# Nanobody substitutions against an Omnitrophota RNA-binding protein

The target is an RNA-binding protein, or possibly one domain of it, from unclassified Candidatus Omnitrophota.

Target sequence: MKKKATPISEVLKSVFTELENRKLSSQEEIEGLWKSLVGEAGFKHSRPKSLKKNVLTVSVDSSTWMQELAMRKRQLLKGLKRDLGKDRISEIQFRIGEF

Starting nanobody, numbered sequentially along the chain: QVQLVESGGGLVQAGGSLRLSCGASGTTISSYFMGWYRQASGKQRELVASIGRSGTIFYADSVKGRFTISRDNAKNTVYLQMNSLKPEDTAVYYCKASNFGRRDNTPYWGQGTQVTVSS

This is the structural model for those sequences.
């Protein structure tokens, strides 16, 4: 019986899956922490999208929820600093967007 | 060198319980965001539970109410108590230590421990 060659598309998918596993660990952790801080209702209406240059960008699906979360911004930032480290995050920016 | 070693996996019947332990050496876990991940055969690795440096806890919806994460900084160990286990909980479970530091944010992973839940 001849040994089957693995298609290059399957090899590339496997490499992307491993790279994705490494990336997902940081994103999922930030999302989990965010959910714990904002609660179930807040998590239905907001999602962290990026953490670049110590700024967490959070997409929010409505202006009502943006106002709600912005009123809690200082409290939310304090919680993020406690669990991630104060050197990792200095600010939260909210923007309207899909997620 | 920092090493994480998971233990406590095994074969258990549905409805049963297991307690996973993640012991750390070469560092103290008090400075780390700790997490438990799992990867079922053919699936992507997923976050199961995490516990922050200050004790803020997150659970994936699929395990909420059944699993409990805890840390004991004095024993340098993180635990995952798994109750009411289901066949879909079958996976390799990995411990992860995340250092979100500005200069060195390389995470550490354990080698994993197999959990198999039979019906």
């Amino acid at each position: 019986m001849k040994k089957k060659a693995t298609p290059i598309s399957e090899v590339l998918k496997s490499v992307f899956t491993e790279l994705e596993n490494r990336k997902l660990s940081s994103q999922e952790e930030i999302e989990g922490l965010w959910k714990s801080l904002v609660g179930e209702a807040g998590f239905k209406h907001s999602r962290p999208k990026s953490l670049k240059k110590n700024v967490l960008t959070v997409s929010v699906d409505s202006s009502t929820w943006m106002q709600e979360l912005a009123m809690r911004k200082r409290q939310l930032l304090k919680g993020l600093k406690r669990d991630l480290g104060k050197d990792r995050i200095s600010e939260i920016q909210f923007r309207i967007g899909e997620f | 060198q920092v090493q994480l070693v998971e233990s406590g996996g095994g074969l258990v019947q549905a409805g049963g319980s297991l307690r996973l332990s993640c012991g750390a050496s070469g560092t103290t876990i008090s400075s780390y965001f700790m997490g438990w991940y799992r990867q079922a055969s053919g699936k992507q690795r997923e976050l199961v539970a995490s516990i922050g440096r200050s004790g803020t806890i997150f659970y994936a919806d699929s395990v909420k109410g059944r699993f409990t994460i805890s840390r004991d900084n004095a024993k340098n160990t993180v635990y995952l108590q798994m109750n009411s286990l289901k066949p879909e909980d079958t996976a390799v479970y990995y411990c992860k230590a995340s250092n979100f530091g500005r200069r060195d944010n390389t995470p550490y992973w354990g080698q994993g421990t197999q959990v198999t839940v039979s019906s």

All structures and outcomes here are model predictions, untested by experiment.

## The CDR2 and CDR3 loops

Step 1 changes the binder's Gly52 to Trp, Ser98 to His and Asp104 to Gly. Gly52 grazes target Asp83, Ser98 hydrogen-bonds to target Glu29, and Asp104 has no steady contact. Predicted affinity comes out far ahead of the starting design, and all three substitutions are kept. Trp52 packs against target Glu29, Leu33, Asp83 and Leu84, while His98 grazes target Arg88 and Gly104 stays clear. The large ring plausibly bridges two helices, though this step cannot apportion credit.

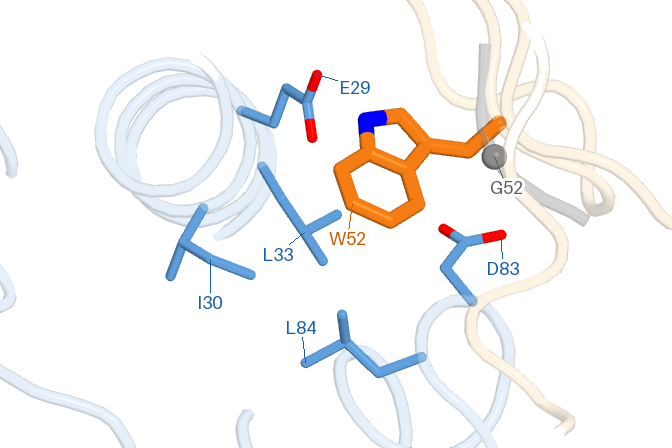
Gly52 to Trp near target Glu29, Leu33, Asp83 and Leu84, with the old side chain gray, the new one orange and target residues blue. In every panel, a dashed line is a polar contact in that particular model; the text goes by what most predictions agree on, which may be fewer bonds.

Step 2 changes Phe100 to Arg and Asn105 to Asp. Phe100 contacts target Leu84 and Arg88; Asn105 has no steady partner. The variant is predicted to bind better and becomes the best design so far. Arg100 lies against target Leu84 and Gly85, Asp105 brushes target Arg22 and Leu24, and binder Lys96 gains hydrogen bonds to the target backbone. Arginine may suit a site with both hydrophobic and acidic groups nearby.

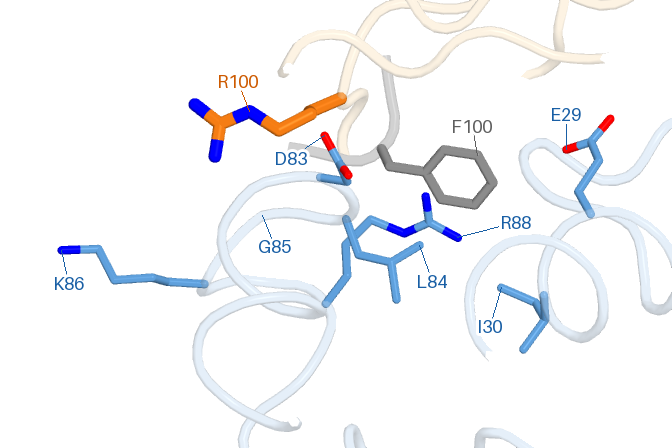
Phe100 to Arg near target Glu29, Leu84, Gly85 and Arg88.

Step 3 changes Arg53 to Lys, Arg103 to Tyr and Asp105 to His. Arg53 hydrogen-bonds to the target's Arg82 backbone and rests on its Asp83, Arg103 has no steady contact, and Asp105 brushes target Arg22 and Leu24. Computed affinity declines, so the variant is dropped. Tyr103 finds no partner, and Lys53 and His105 make only glancing contacts. Lysine keeps the charge but may lack arginine's hydrogen-bonding reach.

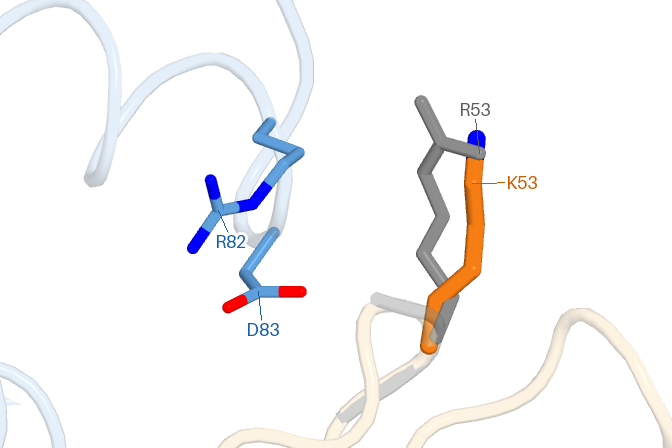
Arg53 to Lys near target Arg82 and Asp83.

Step 4 changes Ser54 to Asn and Pro107 to Gln. Ser54 hydrogen-bonds to target Arg82 and Asp83, and Pro107 rests on target residues 22 to 24. Expected affinity trails the best design so far by a wide margin. No reliable binding arrangement emerges, so either substitution could be responsible.

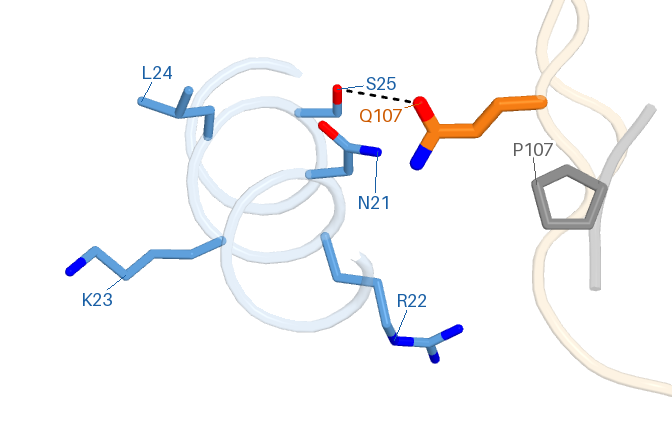
Pro107 to Gln near target Arg22, Lys23 and Leu24.

## The aromatic residues over target Glu29

Step 5 changes Phe33 to Tyr and Trp52 to Ala. Both original rings pack against target Glu29, and Trp52 also covers target Leu33, Asp83 and Leu84. The modelled binder is likely much looser and is discarded. It cannot be placed confidently, perhaps because alanine leaves the tryptophan's space empty, although Tyr33 may contribute.

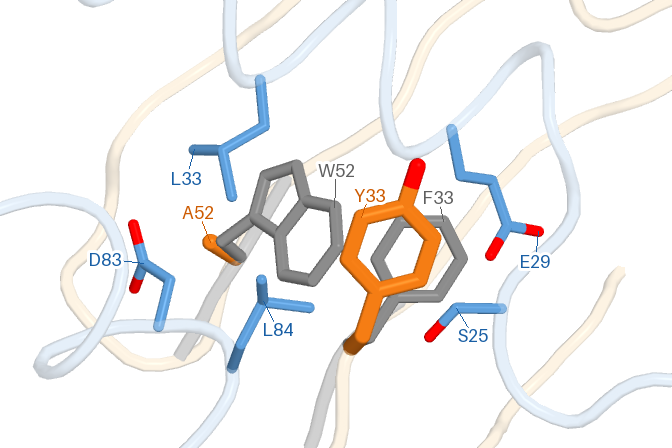
Trp52 to Ala and Phe33 to Tyr, laid onto the earlier pose, near target Glu29, Leu33, Asp83 and Leu84.

Step 6 changes only Phe33 to Ile, replacing the ring on target Glu29. Predicted affinity comes out far behind the best design so far. The complex again has no dependable geometry. Isoleucine is also hydrophobic, so the flat shape of phenylalanine probably matters.

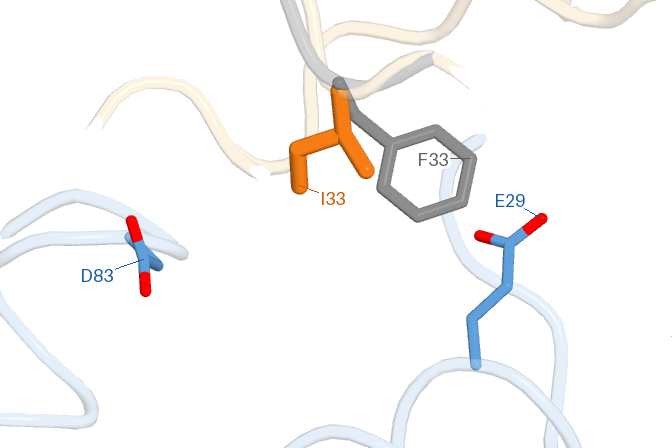
Phe33 to Ile, laid onto the earlier pose, near target Glu29 and Asp83.

Step 7 changes Trp52 to Gly, removing the side chain that spans target Glu29, Leu33, Asp83 and Leu84. The variant is predicted to bind far worse and is dropped. With no trustworthy placement left, this single reversal suggests that the design now relies on the tryptophan's packing.

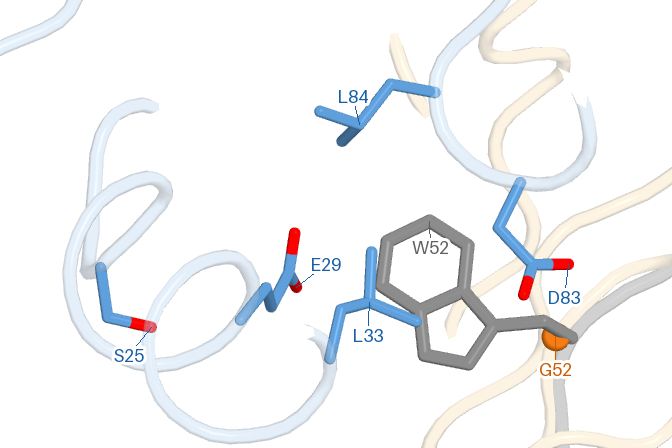
Trp52 to Gly near target Glu29, Leu33, Asp83 and Leu84.

## CDR3 and the flanks of the site

Step 8 changes Pro107 to Met, where proline lies against target Arg22, Lys23 and Leu24. Computed affinity improves, making this the best design so far. Met107 packs on target Arg22 alone, while binder Lys96 and Arg100 gain hydrogen bonds to target Ser25 and Ser26, respectively. A flexible nonpolar chain may let the loop settle more favorably.

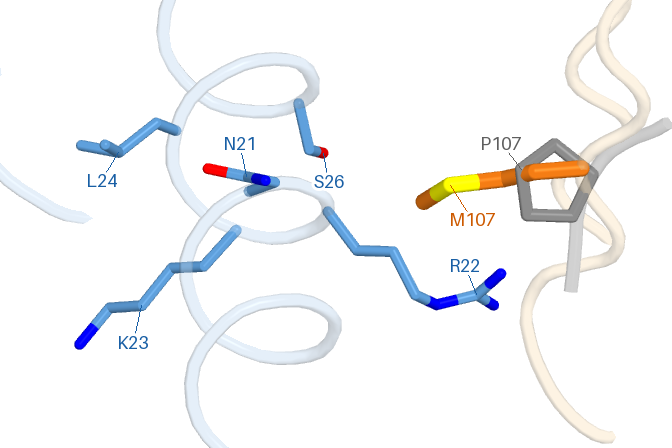
Pro107 to Met near target Arg22, Lys23, Leu24 and Ser26.

Step 9 changes Phe33 to Asn, Phe58 to His and Tyr59 to Glu. Phe33 rests on target Glu29, Phe58 covers target Gly32 and Lys35, and Tyr59 grazes that lysine. Expected affinity falls far short of the best design so far. Asn33 hydrogen-bonds to the target's Asp83 backbone, His58 retains only target Gly32, and Glu59 has no steady partner. The new bond apparently cannot replace the lost aromatic packing.

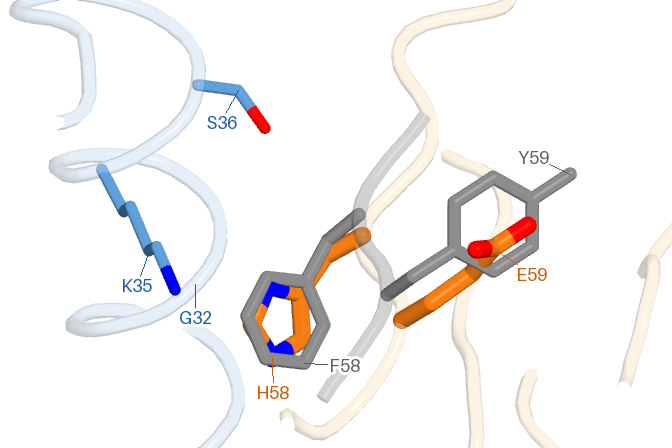
Phe58 to His and Tyr59 to Glu near target Gly32, Lys35 and Ser36.

Step 10 changes Arg100 to Gln, Gly104 to Asp and Asp105 to Ser. Arg100 now contacts target Ser26 and Leu84 and forms a salt bridge with target Glu29. Gly104 grazes target Arg88, with which Asp105 forms another salt bridge. The modelled binder is likely looser and is set aside. Gln100 and Ser105 touch the target only lightly, and Asp104 has no steady contact. Losing both charge pairs is a plausible cause.

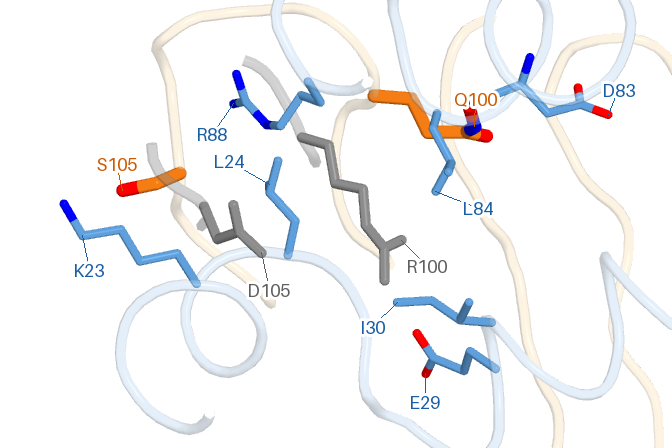
Arg100 to Gln and Asp105 to Ser near target Leu24, Glu29, Leu84 and Arg88.

Step 11 changes Arg102 to Ile, where arginine lies against target Asp87. Predicted affinity comes out behind the best design so far. Ile102 finds no steady partner and the binder shifts, suggesting that a long, positive side chain helps hold the loop beside this acidic residue.

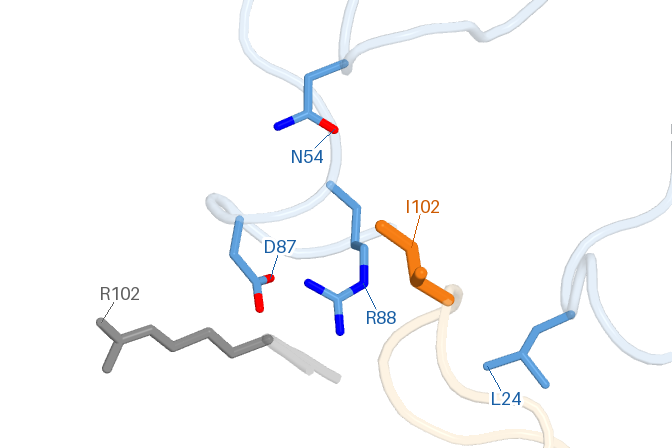
Arg102 to Ile near target Asp87 and Arg88, with the old binder laid onto the new pose.

Step 12 changes Phe58 to Leu and Met107 to Phe. Phe58 covers target Gly32 and Lys35, and Met107 rests on target Arg22. The variant is predicted to bind worse and is dropped. Leu58 retains only target Gly32, Phe107 merely brushes target Ser26, and binder Lys64 loses its salt bridge to target Glu40. Poorer fit at either position could explain the decline.

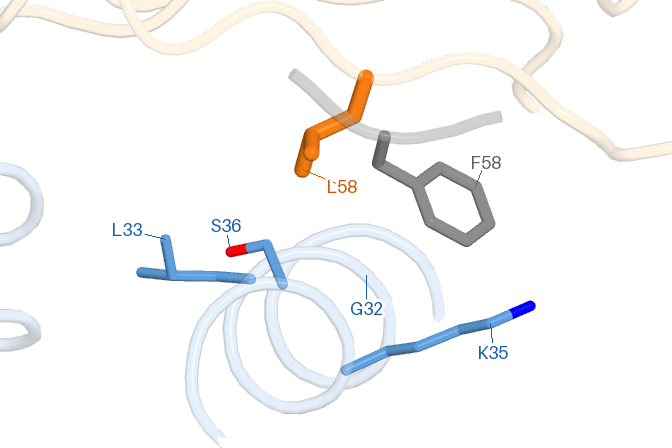
Phe58 to Leu near target Gly32, Leu33, Lys35 and Ser36.

Step 13 changes Gly104 to Ile, where glycine grazes target Arg88. Computed affinity declines relative to the best design so far. Ile104 gains a backbone hydrogen bond to that arginine, but binder Arg100 loses its bond to target Ser26. The contacts give no clear explanation; glycine's flexibility may matter.

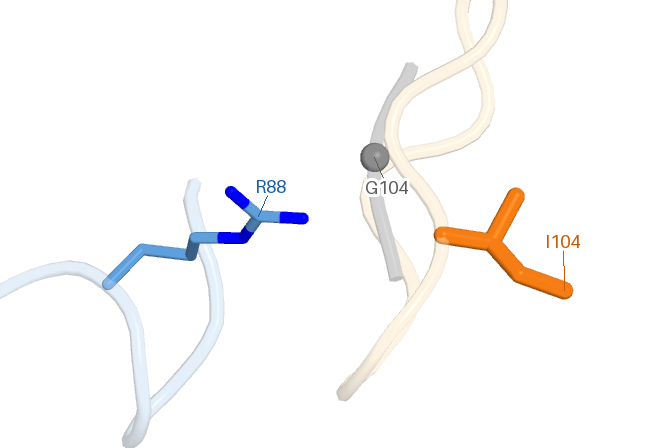
Gly104 to Ile near target Arg88.

## Polar contacts with target Asp83, Glu29 and Arg88

Step 14 changes Ser54 to Asn and His98 to Thr. Ser54 contacts target Arg82 and hydrogen-bonds to target Asp83, while His98 now packs against and hydrogen-bonds to target Glu29. Expected affinity trails the best design so far by a wide margin. No reliable arrangement emerges. Asn54 also appears in step 4, hinting that it crowds this site, but it is never tested alone.

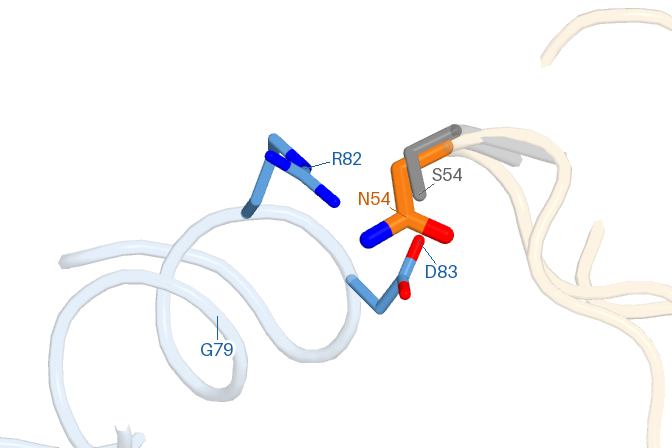
Ser54 to Asn, laid onto the earlier pose, near target Gly79, Arg82 and Asp83.

Step 15 changes His98 to Thr, Arg100 to Pro and Asp105 to Ser. His98 and Arg100 both engage target Glu29, and Asp105 pairs with target Arg88. The modelled binder is likely much looser and is discarded. Thr98 rests on target Leu24, Pro100 retains only target Leu84, and Ser105 has no steady contact. The combined loss of polar bonds probably outweighs this packing.

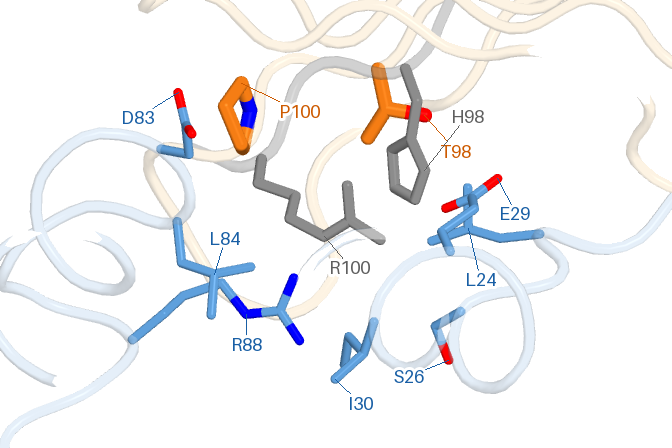
Arg100 to Pro and His98 to Thr near target Leu24, Ser26, Glu29 and Leu84.

Step 16 changes Gly101 to Asp and Met107 to Arg. The Gly101 backbone hydrogen-bonds to target Arg88, and Met107 rests on target Arg22. Predicted affinity comes out behind the best design so far. Asp101 has no steady partner, and Arg107 hydrogen-bonds to target Ser26. Binder Arg100 loses target Ser26, Glu29 and Leu84 and sits near the like-charged target Arg88, suggesting an unfavorable loop rearrangement.

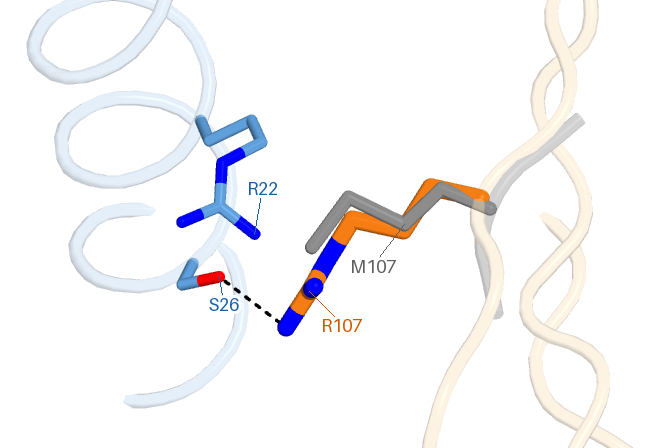
Met107 to Arg near target Arg22 and Ser26.

## What the target favors

The best design overall comes from step 8 and carries Trp52, His98, Arg100, Gly104, Asp105 and Met107. It is predicted to bind far better than the start, with a confidently modelled interface.

Final sequence: QVQLVESGGGLVQAGGSLRLSCGASGTTISSYFMGWYRQASGKQRELVASIWRSGTIFYADSVKGRFTISRDNAKNTVYLQMNSLKPEDTAVYYCKAHNRGRRGDTMYWGQGTQVTVSS

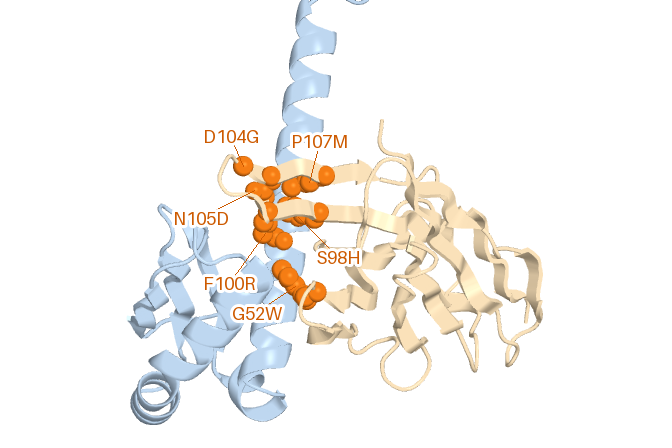
The whole final complex, with the target pale blue, the binder pale orange and side chains that differ from the start as orange spheres.

The predictions favor a binder built around target Glu29, with the rings of Phe33 and Trp52 packed against it and Tyr37, Lys96, His98 and Arg100 supplying hydrogen bonds or positive charge. Single substitutions support Phe33 and Trp52, along with flexible, nonpolar Met107 on target Arg22, positive Arg102 by target Asp87, and glycine at binder position 104.

Evidence from combined substitutions is less direct. It favors Arg53 and a small, hydrogen-bonding Ser54 at target Arg82 and Asp83, aromatic Phe58 over target Gly32 and Lys35, and Gly101 and acidic Asp105 facing target Arg88. The predictions argue against shrinking the central rings, removing the CDR3 charge pairs, or replacing that loop's glycines at 101 and 104 with larger residues.